A minibinder for a cyanobacterial nucleotidyltransferase

The binder covers a patch on a nucleotidyltransferase from Cyanophyceae where a loop runs into a helix. Hydrophobic side chains and exposed backbone mark the start of that helix, with acidic residues farther along it and nearby.

The target sequence, possibly one domain of the protein: MIGIHKTPSLTADTILESLREMFPQIQKQYQISTLGILGSYVRGEATEASDIDLLIEFQPDIRFGLIAYCQLENYLSEKLGKQVDLVTKDGLKPDVGENILKEVVYL

The starting binder, 81 residues long: SPLYAYLMRENKKKGRKLMSLIRKFVEAVAGEGEREKVYQYILSPINAQLPIVGPTEKKQKEYLKKLDELIEIAEKLVAAN

Modelled complex:
């Protein structure tokens, strides 16, 4: 085998695999109900400029604050090697969110 | 909503700026072995005041003002140390 190494490519599937490895830790720390990928990576339209869009939901009655949100977003960006845009359902208005929610791929 | 998304993006930008200033302050005043503990100790009550599950656009605007005030305080702390 000549020294050809697979260059990791970032796809929805590789992102999901990485998230599944991290999820037990972050799920407990942040009491996450669901986590999914959406946007350009799911639609197969991602470029090197594309952010990774993730949809997150928390267990009921969790008071998740802005600082923790920024910290989690930074942590995921570091681990995935690309900017993560972490989105809650409140950030998806009904007229836009209906179509977007159909495309979400959950862990 | 473009306004909700804009407000959330601005809040995250200010949150990151505040975190950076608090990190700089902690690096100036805390011993190397205690920096992360002190950093989290300062940030925890701030985090508790800025819940992001369910906030309205009005609440998002209130957070921008709170963050500007906290950033001003943090800038003074950094300058003094």
């Amino acid at each position: 085998m000549i020294g050809i190494h697979k260059t990791p490519s970032l796809t929805a599937d590789t992102i999901l695999e990485s998230l599944r490895e991290m999820f037990p830790q972050i799920q407990k720390q942040y009491q996450i109900s669901t986590l999914g990928i959406l946007g350009s990576y799911v639609r197969g339209e991602a470029t090197e400029a594309s952010d990774i869009d993730l949809l997150i939901e928390f267990q009921p009655d969790i008071r998740f604050g802005l600082i923790a949100y920024c910290q989690l977003e930074n942590y995921l960006s570091e681990k995935l090697g690309k900017q993560v845009d972490l989105v809650t359902k409140d950030g998806l208005k009904p007229d836009v969110g209906e179509n977007i929610l159909k495309e979400v791929v959950y862990l | 909503s473009p306004l909700y998304a804009y407000l959330m993006r601005e809040n995250k930008k200010k949150g990151r700026k505040l975190m950076s200033l608090i990190r700089k302050f902690v690096e100036a005043v805390a011993g190397e072995g205690e920096r992360e503990k002190v950093y989290q100790y300062i940030l925890s009550p701030i985090n508790a005041q800025l819940p992001i599950v369910g906030p309205t656009e009005k609440k998002q605007k209130e957070y921008l003002k709170k963050l500007d005030e906290l950033i001003e305080i943090a800038e003074k702390l950094v300058a003094a140390n």

The binder's first helix lies across target L66, I67, Y69, C70 and E73 and reaches D90. Its second helix meets target I67, the following loop runs beside target F64 to L66, and its third helix touches target L66. Nothing here is measured: structures and effects on binding are all computed predictions. Each trial makes edits to the template, the best design so far, and is judged against it.

Would the S1Q/Y4E/K12Y variant be a stronger or a weaker candidate for binding the target? Much weaker, by prediction, and it cannot be placed reliably on the target. In the template, binder S1 has no steady contact, Y4 rests on target D90 and G91, and binder K12 forms salt bridges with target E73 and D85. Removing that positive charge and putting an acid near D90 could both hurt.

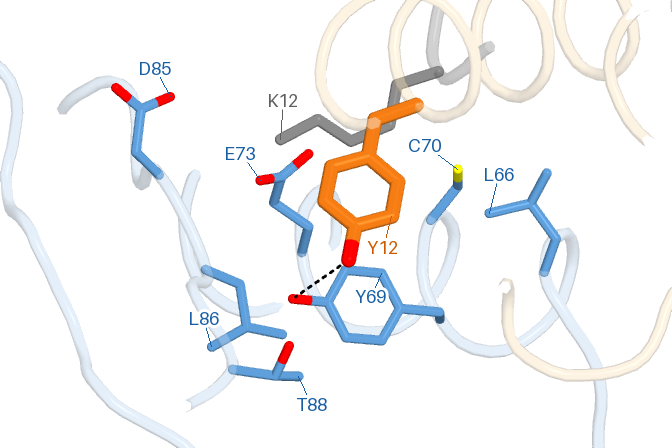
K12Y near target Y69, E73 and D85, with the old side chain gray, the new one orange and target residues blue. Only one of the repeated predictions is pictured each time, with dashes for its possible hydrogen bonds; the text goes by what most predictions agree on, which may be fewer bonds.

What does K12M/A48M do to the binder's predicted affinity? It lowers it. Methionine at 12 lies against target L66 and Y69 but cannot replace lysine's salt bridges. Position 48 loses its backbone hydrogen bond to target R63 and only grazes that residue. Either loss might contribute.

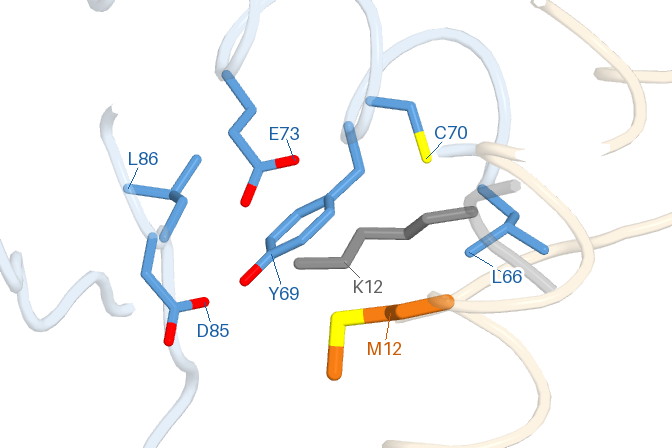
K12M among target L66, Y69, E73 and D85.

Does Y4H/G54L raise predicted binding? It doesn't; binding is about flat, and the template stays. Histidine at 4 keeps contact with target D90 but not G91, and leucine at 54 gives up glycine's backbone hydrogen bond to D90. The bond from binder A48 to target R63 also goes, which suggests that these contacts are dispensable.

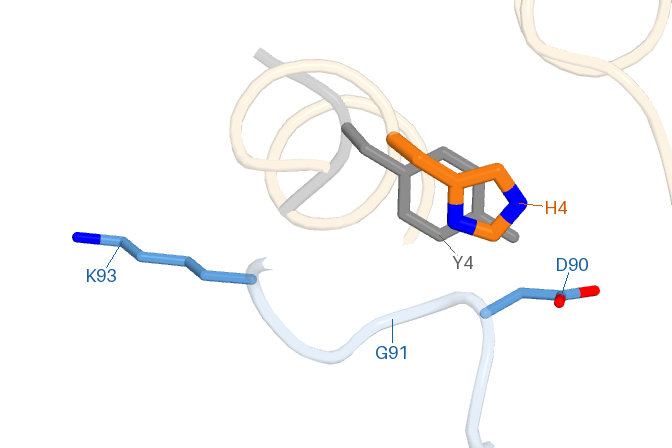
Y4H beside target D90, G91 and K93.

Is L50A/I52V a stronger or a weaker candidate? Far weaker, the prediction says. In the template, binder L50 and I52 both press against target L66 and pair their backbones with target L66 and F64, respectively. Alanine at 50 loses its hydrogen bond and packing, while valine at 52 holds F64 but lets go of target G65, L66 and Y69. The smaller side chains probably leave this hydrophobic patch underfilled.

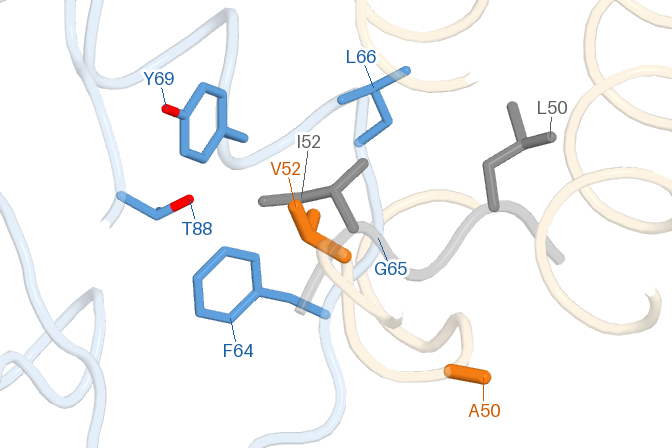
L50A and I52V near target F64, G65, L66 and Y69.

What does R16I/N47L do to modelled affinity? It lowers it sharply, leaving no dependable bound structure. Binder R16 normally forms a salt bridge with target E73 and a hydrogen bond with N74, while binder N47 hydrogen-bonds to the backbone of target L66, I67 and A68. The asparagine seems to cap the start of the target helix. Hydrocarbon side chains can make none of these bonds.

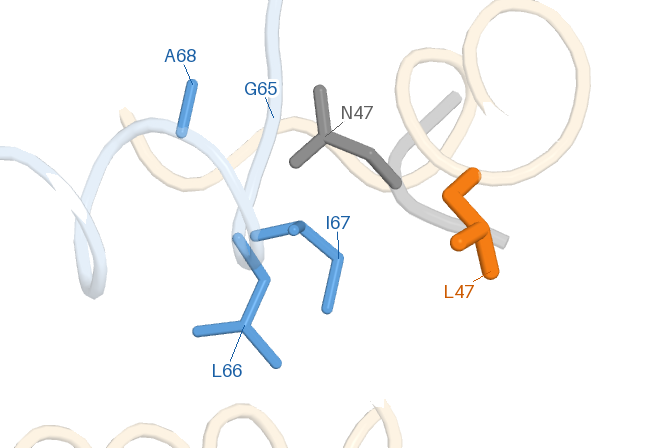
N47L beside target G65, L66, I67 and A68.

Is N11A/L67F expected to raise binding? No; it lowers it greatly. Both positions still touch target L66, and the phenylalanine adds target I67, but the binder shifts and its N47 loses the hydrogen bond to L66. The larger ring may push the partners out of register, though the alanine could share the blame.

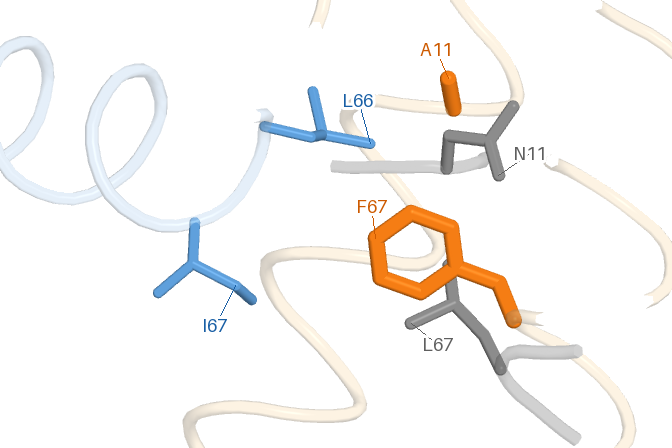
N11A and L67F next to target L66 and I67.

Would K12E/M19K/G54F bind more strongly or more weakly? Much more weakly, in a prediction that finds no convincing placement. Glutamate at 12 would face the target acids E73 and D85, and lysine at 19 would put a charge where methionine covers target I67 and C70. Both look unfavorable. The effect of replacing glycine at 54, whose backbone bonds to target D90, cannot be separated out.

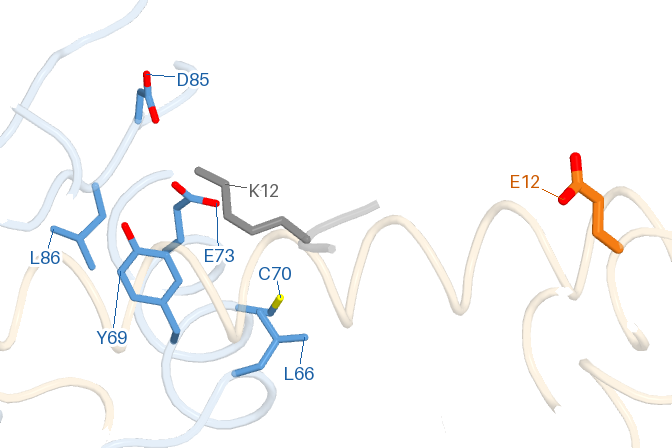
K12E, laid onto the template's pose, near target Y69, E73 and D85.

How does N47W/L67W affect computed affinity? It falls steeply, and the bound arrangement becomes uncertain. Tryptophan at 47 is unlikely to reproduce asparagine's bonds to the target backbone, and another at binder position 67 may crowd target L66, where leucine fits.

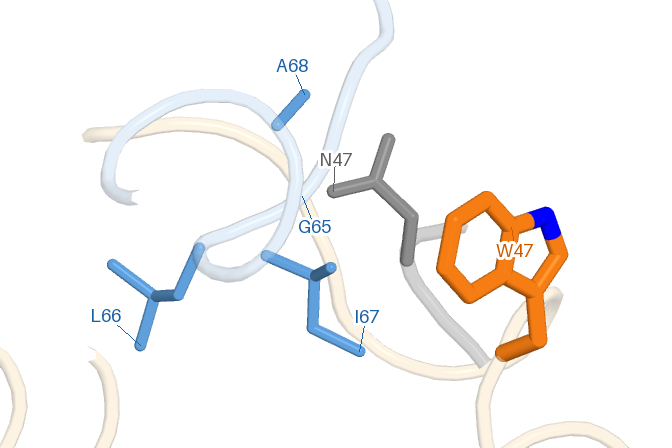
N47W near target G65, L66, I67 and A68.

Does Y4H/N11S/L50E improve predicted binding? It doesn't; binding drops a long way, with no trustworthy complex. Y4H has already appeared in a neutral trial, so suspicion falls on positions 11 and 50, which both contact target L66 in the template. Serine offers that leucine less surface, and glutamate would be costly to bury against it.

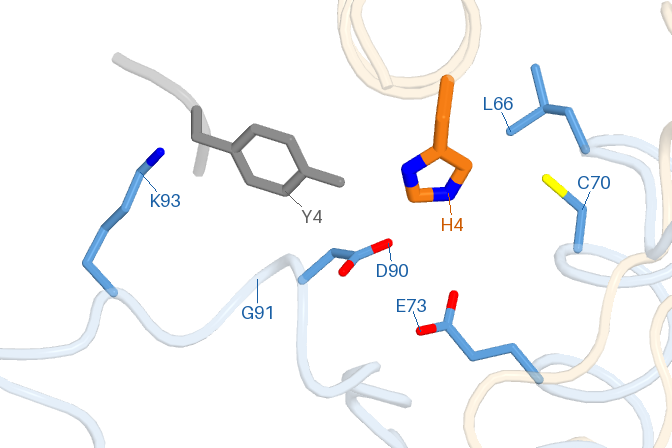
Y4H, overlaid on the template's pose, with target D90, G91 and K93.

Would G15A/P51I make a stronger or a weaker candidate? Stronger, by prediction, and it becomes the template. Both original residues only skim the target. Alanine at 15 now sets a methyl group against target L66, and isoleucine at 51 lies on target R63 and F64. Binder M8, L50 and V53 gain contacts with target L66, I67 and F64, respectively, although binder A48 loses its hydrogen bond and binder L67 eases off the target. Fuller hydrophobic packing is a plausible cause, and alanine also favors a helix, but neither edit is tested alone.

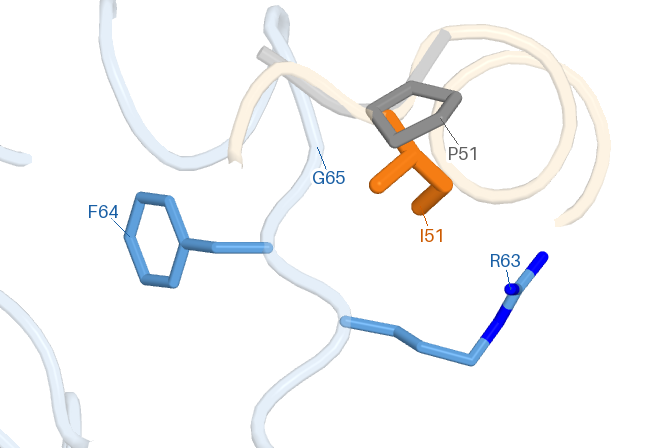
P51I beside target R63, F64 and G65.

What does N47R/L67W do to the new template's predicted affinity? It cuts it severely. Arginine at 47 hydrogen-bonds to target Q71 and, through its backbone, to G65, but asparagine's bonds to the start of the helix are gone. The tryptophan contacts target L66 and I67, while binder M8 loses target L66 and Y69. The new contacts apparently cannot replace the old.

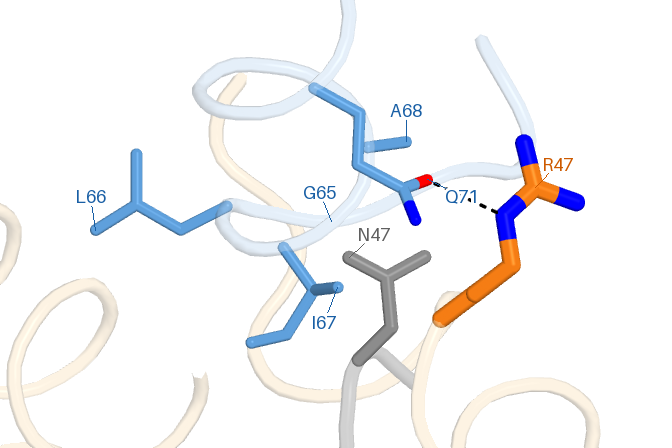
N47R among target G65, A68 and Q71.

Does N47S/Y63K raise modelled binding? No; it lowers it greatly, and the binder has no reliable position. Serine is polar but may be too short to make asparagine's bonds to the target backbone. Binder Y63 has no steady target contact, so any harm from the lysine might come through the binder's own fold.

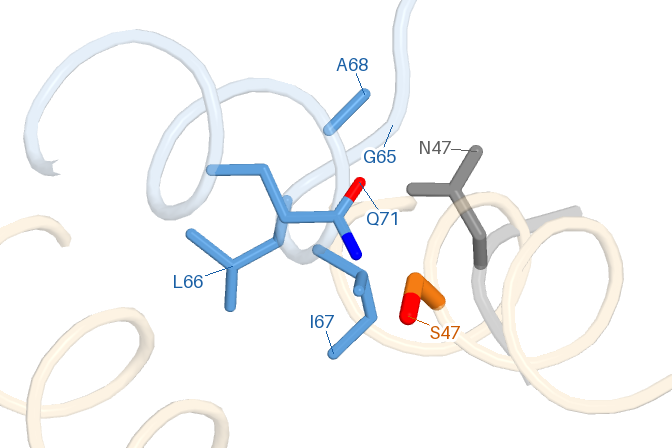
N47S, laid onto the template's pose, near target G65, L66, I67 and A68.

Is K12Y/I51R likely to bind more tightly or more loosely? Far more loosely, as computed. Tyrosine at 12 leans on target L66 and Y69 without the salt bridges to E73 and D85. Arginine at 51 gives up isoleucine's packing against target R63 and F64, perhaps because it brings a positive charge toward another arginine.

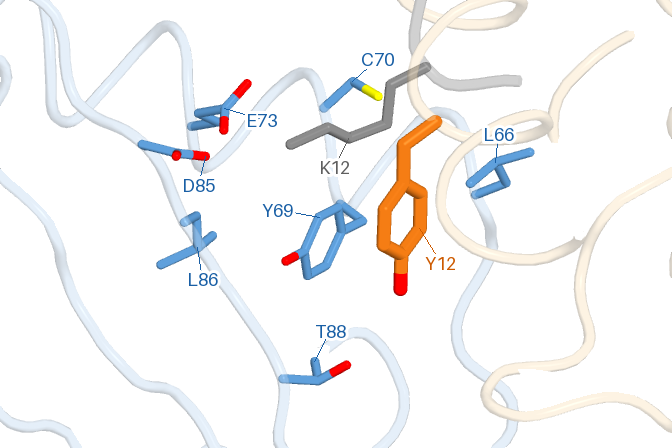
K12Y beside target L66, Y69, E73 and D85.

What happens to predicted affinity with K12N/L43I/I52L? It drops sharply. Asparagine at 12 hardly reaches the target and forms no salt bridge. Position 43 still touches target I67. Leucine at 52 keeps the backbone bond to target F64 and the contact with Y69 but no longer nestles against F64 or L66, so side-chain shape may matter alongside the lost charge.

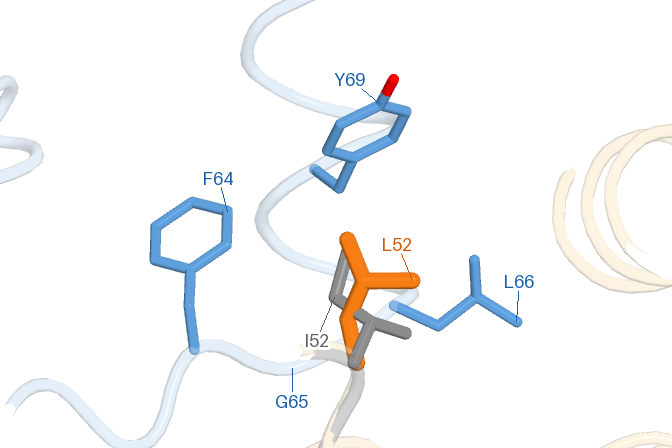
I52L near target F64, L66 and Y69.

Does K12L/M19L/L67V strengthen computed binding? It doesn't; it weakens it greatly. Leucine at 19 keeps methionine's contacts with target I67 and C70, and binder position 67 remains marginal. The clearest change is at 12, where leucine meets target L66 and Y69 but loses the salt bridges, making it the likeliest cause. Binder R16 also loses its bond to target N74.

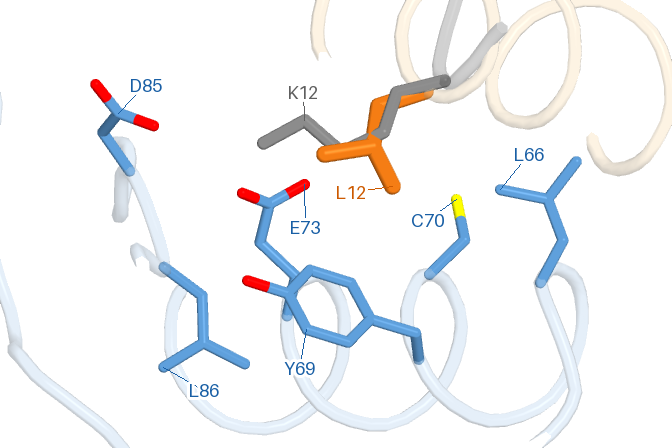
K12L among target L66, Y69, E73 and D85.

Would N11D/N47L be a stronger or a weaker candidate? Much weaker, according to the prediction, with no credible docking. Leucine at 47 again removes the side-chain bonds to the target backbone. Aspartate at 11 may add to the cost by placing a charge near target L66, which the template's asparagine just brushes.

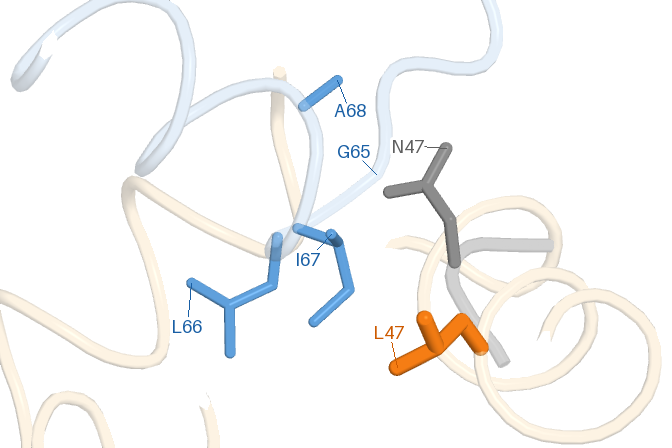
N47L, overlaid on the template's pose, beside target G65, L66, I67 and A68.

What does N11M/I46E/I52E do to expected affinity? It lowers it by a wide margin. Methionine at 11 gains contact with target L66, but glutamate at 46 leaves target I67, and glutamate at 52 loses both the backbone bond to target F64 and isoleucine's packing. The loop's contacts rearrange, with binder I51 now bonding to target L66. Acids seem poorly suited to this nonpolar surface.

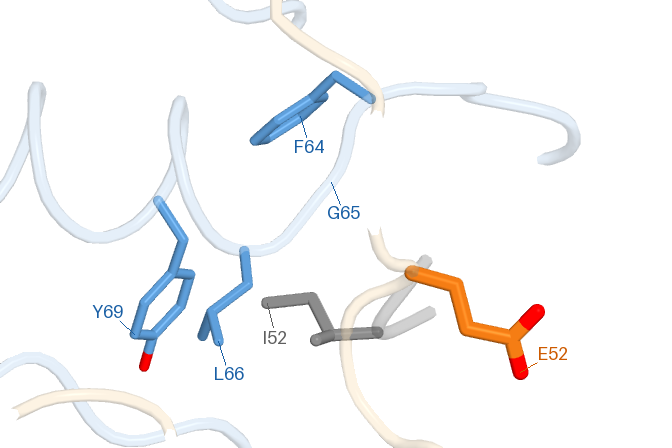
I52E near target F64, G65, L66 and Y69.

Does G31P/P45K raise predicted binding? It doesn't; it lowers it. Neither position has a steady target contact before or after, so direct contacts don't explain the result. Binder Q40, L43 and N47 gain contacts with target Q71 while binder I46 loses target I67, which may reflect a change in how the second helix sits.

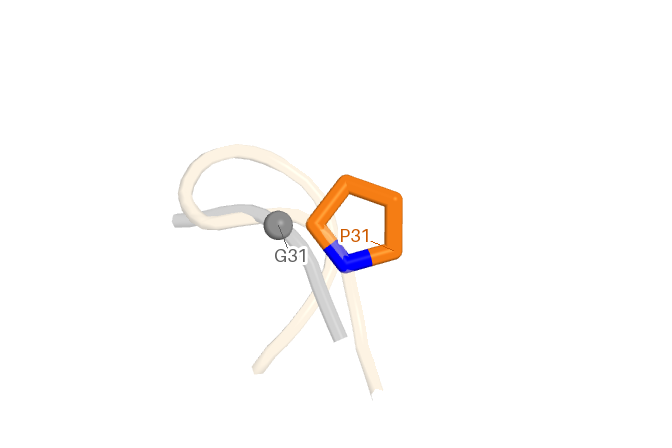
G31P, with the old binder laid onto the new pose and no target residue close enough to draw.

Would Y4K/N11L/P55A be a stronger or a weaker candidate? Stronger, the prediction indicates, and these edits are kept. Lysine at 4 forms a salt bridge with target D90, which tyrosine only rests against. Leucine at 11 turns a glancing contact with target L66 into hydrophobic packing, and alanine at 55 comes just within reach of D90. Binder S1, K12 and V53 gain hydrogen bonds to the backbone of target D90, L86 and F64, respectively, while binder M8, L50 and I52 lose some packing. The charge pair and the leucine both plausibly help, though their shares are unknown.

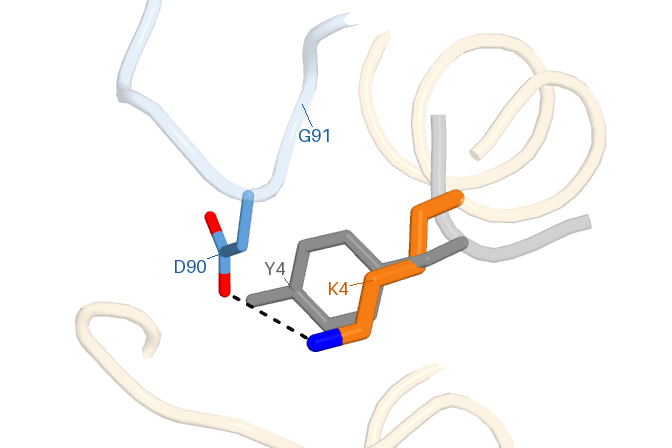
Y4K beside target D90 and G91.

The best design overall carries Y4K/N11L/G15A/P51I/P55A. It is predicted to bind far better than the start, with a confidently modelled interface.

Its sequence: SPLKAYLMRELKKKARKLMSLIRKFVEAVAGEGEREKVYQYILSPINAQLIIVGATEKKQKEYLKKLDELIEIAEKLVAAN

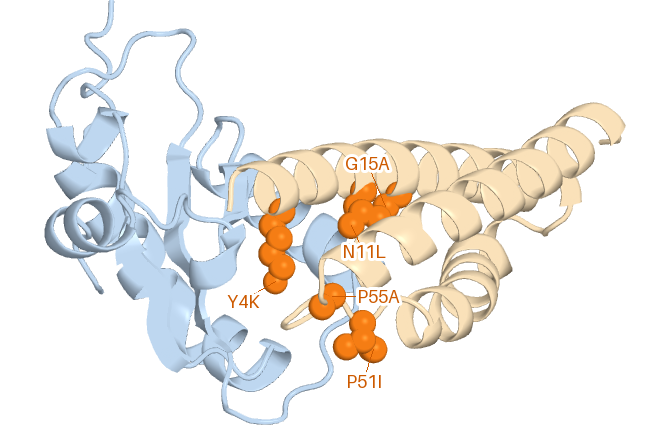
The whole final complex, with the target pale blue, the binder pale orange and the side chains that differ from the start as orange spheres.

What does this target want from a binder? The predictions favor close-fitting nonpolar side chains around target L66, I67 and Y69. Binder L11, A15, L50 and I52 cover the first, binder M19, L43 and I46 the second, and binder M8 and I52 the third. In the binder's loop, I51 and V53 add hydrophobic contact with target F64, while the backbone at 50, 52 and 53 pairs with the target's.

They also favor asparagine at binder position 47, to hydrogen-bond to the start of the target helix, and positive charges facing the acids: binder K12 for target E73 and D85, binder R16 for E73, and binder K4 for target D90. Every variant that replaces K12 or N47 fares worse, although each carries other edits too. The predictions argue against acids at binder positions 46, 50 and 52, against shrinking 50 and 52 together, and, less certainly, against large aromatic rings at binder position 67.